# Side-chain swaps in a minibinder for a SpoIIAA-like protein

We start with a 94-residue minibinder that lays two helices against a mostly helical surface of its target, a SpoIIAA-like protein from Hymenobacter.

The binder begins as: MTEEEKEKEKRVKELLKESKKKSKEIIKYLAGFPVSLNILVDYVKEFGLLLTRDMPPKQKKRLEKLIEEVHKELLEELNKEVKKWKEENGVPDN

The target is: MLLHLHDIRLQYEPRAALVRLQFWRPSADMASFQRSLQAVAQLVEQNTVAEGLIDLHGLPDLTIAQQLWVATHWLPRIAVPAVQHAAFIIPENGLYNQMAVEALHRAARHFIPCEVQFFHTPDAALDWLLSFQNPATQAALEQEWEGAAALPAAK

Predicted complex (target, then binder):
């Protein structure tokens, strides 16, 4: 199932307890950034989610304010015991945001038991996440996502 | 030290200054949520350490001292505001 949550495109597959998300556009301001991530947190709170796939393509370097808000307001809402694995897809120029995610994970590891892994491709990330589920689901998930990813070309 | 290395160090110092300022504002707001505050304070330290990880040893050591000073200052602010919150809300010190 595909949803647009303000600046975020989200795929939820309840049979795999899996959420995949990506900012489909940069947030215009802090309020839009917060609204987008708050909608994700609400979905995680209201549904069964064990597997998270966060695609960092298209996300500009996080501001300090965004990083601190995520650490204090968003992370506690989505990092519940039911969420067991998070895979991050890192773009080629994504080192700054990768370091932010690493720092969040290190700072929170005693309170949030979720296992985190970094990947460069959706195929590798889904292979890892769906190893805890039925592998036959992966091809269907990618087909659904790729069909929705036909957005206007960003230049 | 090259001009490129000086510029990278300046950017990290600016990020640490902004992180400290915004963290102090958040700490005042969230004094009743000590788990979130400890994550915040540790996040600032861990991010700083990751940003400086690949710098030349002399620059790295200098910036690690600054990161540790910021971390200590934020912990002191956290402890002060949590104690104030406990006093205002009738929570005993244990």
């Amino acid at each position: 199932m595909l949803l647009h949550l303000h600046d975020i495109r989200l795929q939820y597959e309840p049979r795999a307890a899996l959420v995949r998300l990506q900012f489909w556009r940069p947030s215009a301001d802090m309020a839009s950034f917060q609204r987008s991530l708050q909608a994700v947190a609400q979905l995680v709170e209201q549904n069964t989610v064990a597997e998270g796939l966060i695609d960092l393509h298209g996300l500009p370097d996080l501001t300090i304010a965004q990083q601190l808000w995520v650490a204090t307001h968003w992370l506690p809402r989505i990092a519940v015991p039911a969420v067991q694995h998070a895979a991050f897809i890192i773009p080629e120029n994504g080192l700054y945001n990768q370091m932010a995610v690493e720092a969040l994970h290190r700072a929170a590891r005693h309170f949030i038991p979720c296992e985190v892994q970094f990947f460069h491709t959706p195929d590798a990330a889904l292979d890892w996440l769906l190893s805890f589920q039925n592998p036959a689901t992966q091809a269907a998930l990618e087909q659904e996502w790729e069909g929705a990813a036909a957005l206007p070309a960003a230049k | 030290m090259t001009e490129e290395e000086k510029e990278k160090e300046k950017r990290v110092k600016e990020l640490l200054k902004e992180s400290k300022k915004k963290s102090k504002e958040i700490i005042k707001y969230l004094a009743g949520f000590p788990v979130s505050l400890n994550i915040l304070v540790d996040y600032v330290k861990e991010f700083g350490l990751l940003l400086t990880r690949d710098m030349p040893p002399k620059q790295k050591k200098r910036l690690e001292k600054l990161i540790e000073e910021v971390h200590k200052e934020l912990l002191e602010e956290l402890n002060k505001e949590v104690k104030k919150w406990k006093e205002e809300n009738g929570v005993p010190d244990n």

The binder's first helix runs past target Ile64, Leu68 and Thr72. Its second helix reaches from target Phe111, across a patch rich in alanine, to Tyr96 and Met99. Every structure and outcome we discuss is computed, and none is measured. Each design makes one swap in the parent sequence, meaning the best binder so far.

## S36V

Binder Ser36, on the second helix, only grazes target Thr72 and Pro76. With valine in its place, the design scores below the parent sequence. Valine sits more snugly against both residues, so contact alone does not explain the result. Perhaps this spot suits a small polar group.

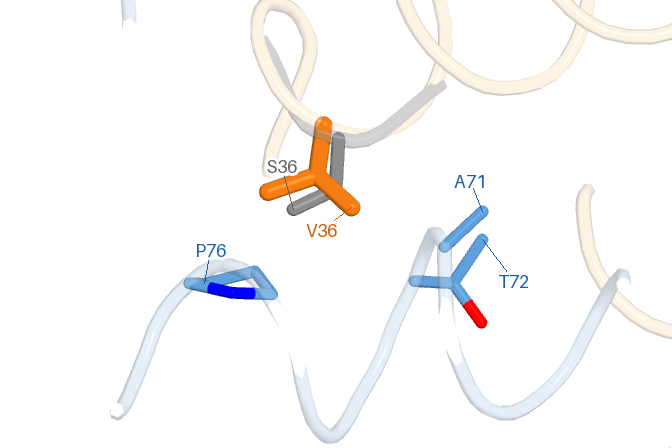
S36V beside target Ala71, Thr72 and Pro76, with the old side chain gray, the new one orange and the target's residues blue. The close-ups each come from a single predicted structure, whose polar contacts are dashed; the discussion ignores those that don't recur across predictions.

## L15I

On the first helix, binder Leu15 rests against target Ile64. Exchanging it for isoleucine is predicted to stabilize the complex, and we carry the swap forward. Ile15 only brushes target Ile64 and Tyr96, while binder Tyr43 gains contact with target Ala71. The benefit may come from a small change in how the helices settle.

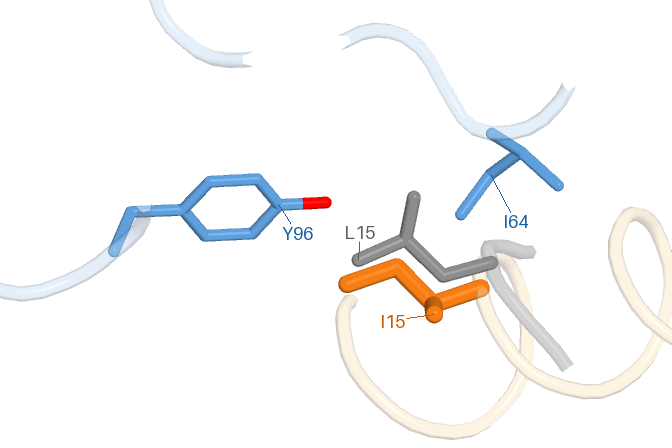
L15I with target Ile64 and Tyr96.

## I39K

Binder Ile39 nestles among target Ala71, Ala108 and Phe111, and here it becomes lysine. Predicted affinity decreases sharply. The binder cannot be placed reliably, so we have no new contacts to inspect, but burying a charge among nonpolar groups is probably costly.

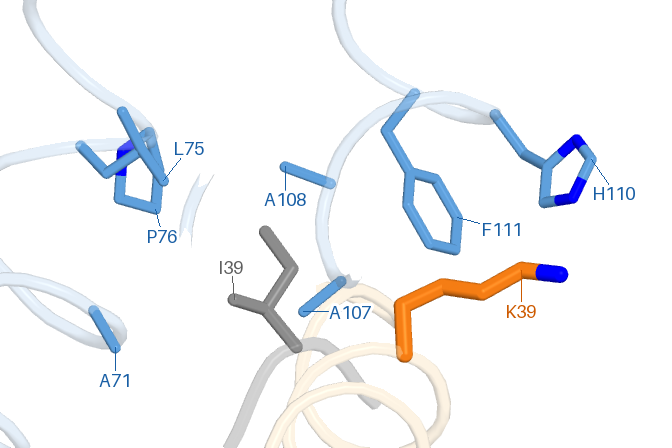
I39K overlaid on the parent's pose, near target Ala71, Ala108 and Phe111.

## E46Y

Now tyrosine replaces binder Glu46, which lies against target Ala103 and Arg106. This design scores far below the parent sequence, and its position on the target is uncertain. A bulky neutral ring plausibly makes a poorer neighbor for arginine than a flexible acid does.

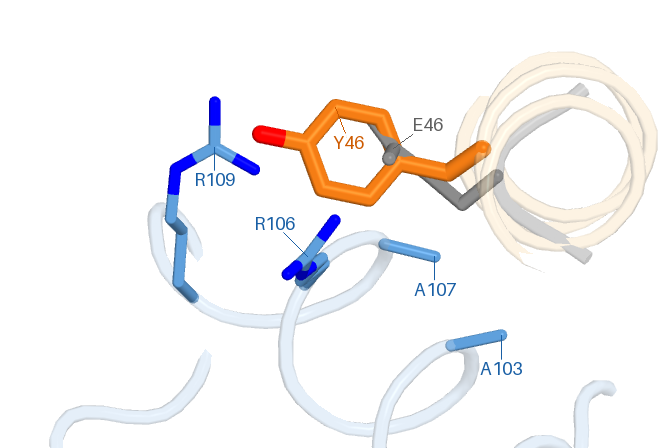
E46Y overlaid on the parent's pose, near target Ala103, Arg106 and Arg109.

## D42T

Binder Asp42 touches target Ala107. A threonine here is predicted to destabilize the complex severely, and no dependable arrangement emerges. That modest contact hardly explains the loss. One possibility is that threonine, which branches next to the backbone, sits poorly in this helix.

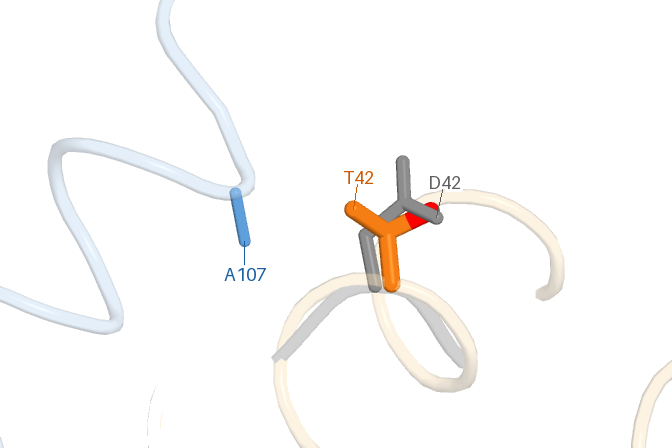
D42T overlaid on the parent's pose, beside target Ala107.

## Y43I

Binder Tyr43 hydrogen-bonds to target Gln67 and also contacts Leu68, Ala71, Ala100, Ala103 and Leu104. When it becomes isoleucine, predicted affinity decreases greatly. The modelled placement is unreliable, but isoleucine has neither a flat ring nor a side-chain group for hydrogen bonding, and either absence could matter.

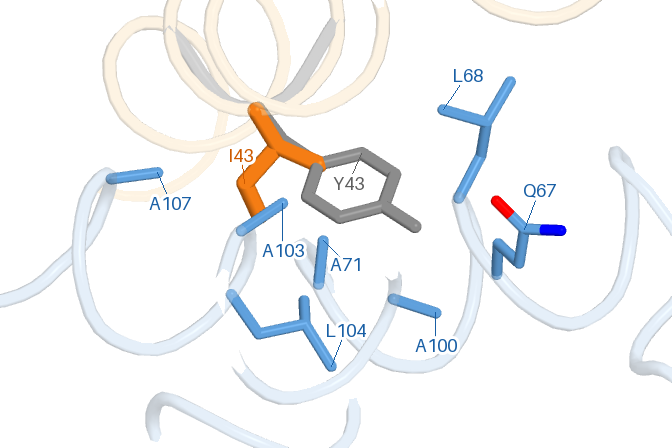
Y43I overlaid on the parent's pose, among target Gln67, Ala100, Ala103 and Leu104.

## Y43H

The same binder tyrosine, with its bond to target Gln67, now becomes histidine. This design scores above the parent sequence and takes over that role.

His43 keeps the bond to Gln67, stays against target Ala100, Ala103 and Leu104, and adds a hydrogen bond to the backbone of Leu104. It gives up target Leu68 and Ala71, which suggests that well-placed polar atoms on a compact ring are worth more here than broad contact.

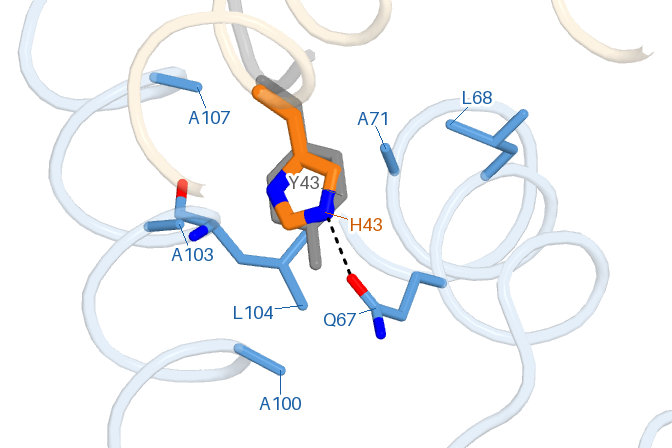
Y43H with target Gln67, Leu68, Ala100, Ala103 and Leu104.

## F47L

One helical turn along, binder Phe47 meets target Gln67, Tyr96, Met99, Ala100 and Ala103. Swapping in leucine is predicted to destabilize the complex. Leucine reaches those residues and target Ile64 only lightly, so it seems to fill the space less well than the aromatic ring.

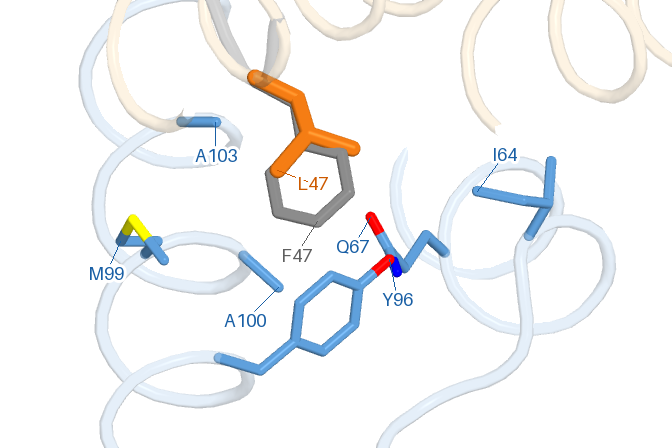
F47L with target Gln67, Tyr96, Met99, Ala100 and Ala103.

## I39E

We return to binder Ile39, which now contacts target Ala107 as well as Ala71, Ala108 and Phe111. With glutamate here, the design scores far below the parent sequence and has no trustworthy bound structure. Both charges fare badly, which points to a need for a nonpolar side chain.

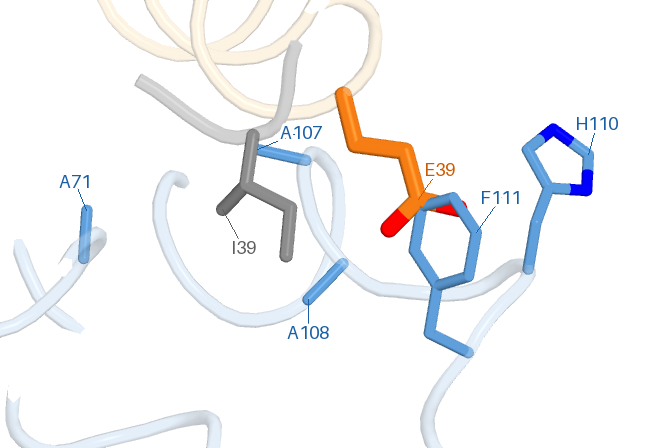
I39E overlaid on the parent's pose, near target Ala71, Ala107, Ala108 and Phe111.

## K22E

Binder Lys22 currently leans on target Ala65, and glutamate reverses its charge. Predicted affinity decreases. Glu22 merely skims target Ile64, Ala65 and Leu68. Lysine's longer hydrocarbon stem may cover this nonpolar stretch better.

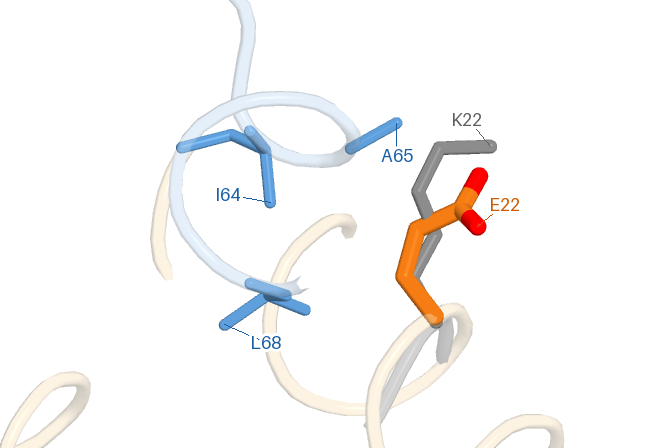
K22E with target Ile64, Ala65 and Leu68.

## L30I

Binder Leu30 sits against target Thr72. Changing it to its isomer, isoleucine, is predicted to destabilize the complex greatly. Ile30 keeps that contact and adds target His73, so the contacts leave the drop unexplained. Branching closer to the backbone might disturb the helix.

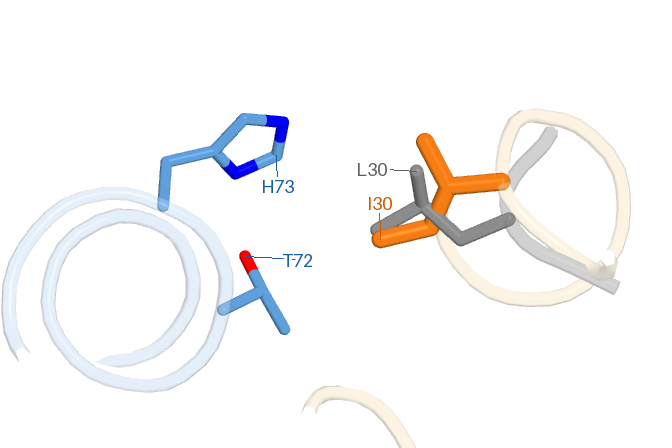
L30I with target Thr72 and His73.

## L30F

Next, phenylalanine replaces binder Leu30 beside target Thr72. The design scores below the parent sequence, though by less than the isoleucine version. The ring contacts target His73 and loses Thr72. Both replacements are hydrophobic, so leucine's particular shape appears to matter.

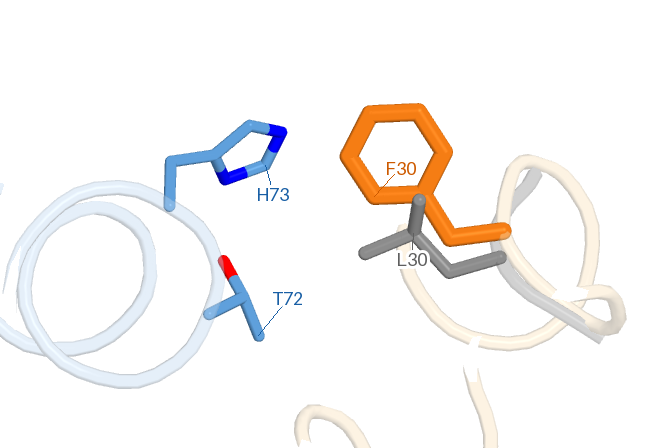
L30F with target Thr72 and His73.

## E46S

In the current parent sequence, binder Glu46 touches target Ala103 and forms a salt bridge with Arg106. Shorten it to serine, and predicted affinity decreases. Ser46 keeps Ala103 but no longer reaches the arginine, and some first-helix contacts shift. Serine and tyrosine both remove the acid, which supports a role for the charge pair.

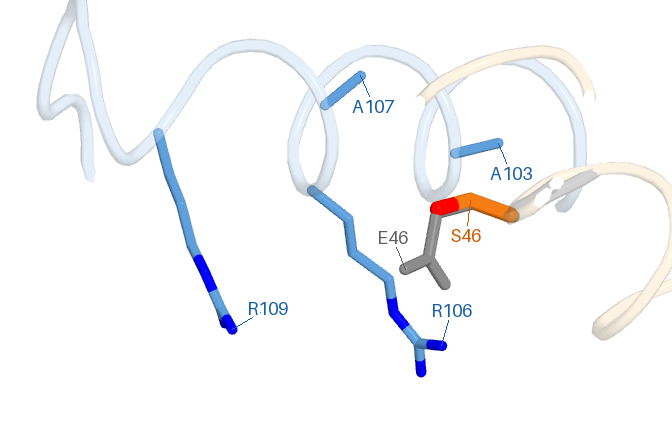
E46S with target Ala103, Arg106, Ala107 and Arg109.

## F47A

Here alanine replaces binder Phe47, whose ring spans target Gln67, Tyr96, Met99, Ala100 and Ala103. The design scores far below the parent sequence. Only faint contact with Met99 and Ala103 remains, and a new salt bridge from binder Arg53 to target Glu102 does not compensate. From phenylalanine to leucine to alanine, the penalty grows as the side chain shrinks, as we would expect if it leaves a gap.

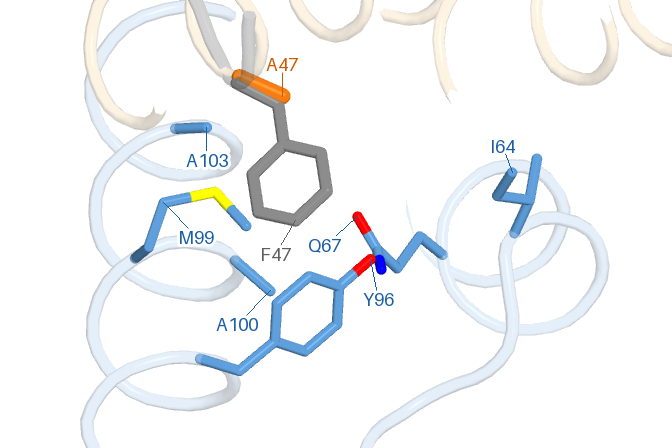
F47A with target Gln67, Tyr96, Met99, Ala100 and Ala103.

## Y29E

Binder Tyr29, on the first helix, makes no consistent contact with the target. With glutamate there, predicted affinity increases, and this design becomes the parent sequence.

Glu29 just reaches target His73. Elsewhere, binder Ile15 settles against target Ile64, binder Ser36 loses a hydrogen bond to the backbone of target Thr72, and binder Ile39 loses target Ala71. These mixed changes offer no clear cause, though a polar, helix-friendly residue may suit the rim of the interface.

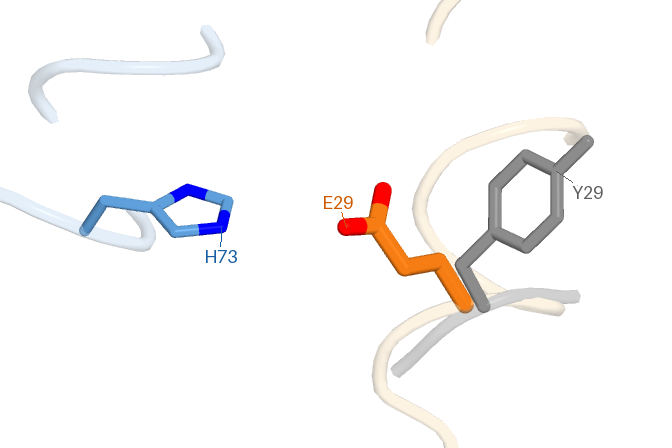
Y29E with target His73.

## R11W

Binder Arg11 forms a salt bridge with Asp61, in a loop of the target. With tryptophan instead, the design scores about level with the parent sequence, so arginine stays. Trp11 lies against target Tyr96, binder Ser36 regains its hydrogen bond, and binder Ile15 loses its hold on target Ile64. The gains and losses may roughly cancel.

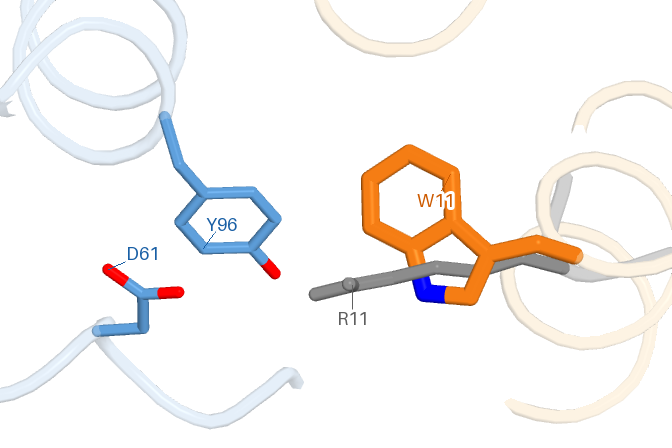
R11W with target Asp61 and Tyr96.

## L15I+Y43H+Y29E

The best design of the series carries L15I+Y43H+Y29E. It scores far above the starting design, and its interface is predicted with confidence.

Its sequence is: MTEEEKEKEKRVKEILKESKKKSKEIIKELAGFPVSLNILVDHVKEFGLLLTRDMPPKQKKRLEKLIEEVHKELLEELNKEVKKWKEENGVPDN

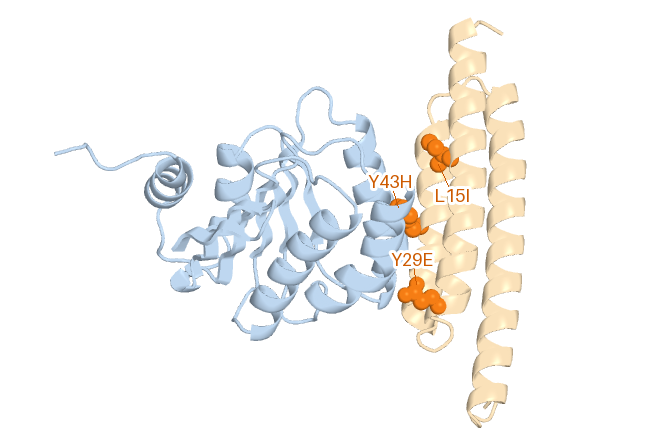
The whole complex, with the target pale blue, the binder pale orange and the side chains of L15I+Y43H+Y29E as orange spheres.

## What this target wants from a binder

The predictions favor an interface carried by the binder's second helix. Position 39 wants a nonpolar side chain such as isoleucine against target Ala107, Ala108 and Phe111. Position 43 prefers a ring that can hydrogen-bond to target Gln67, with histidine the best of those tried. Position 46 favors glutamate beside target Arg106, and position 47 favors a large aromatic group against target Tyr96 and Met99.

Around that core, the predictions favor binder Ile15, Lys22, Glu29, Leu30, Ser36 and Asp42, while position 11 accepts either arginine or tryptophan. They argue against a charge at binder position 39, losing the acid at 46, or shrinking the side chain at 47. They also disfavor the beta-branched replacements tried at 30, 36, 42 and 43, even where those add contact with the target.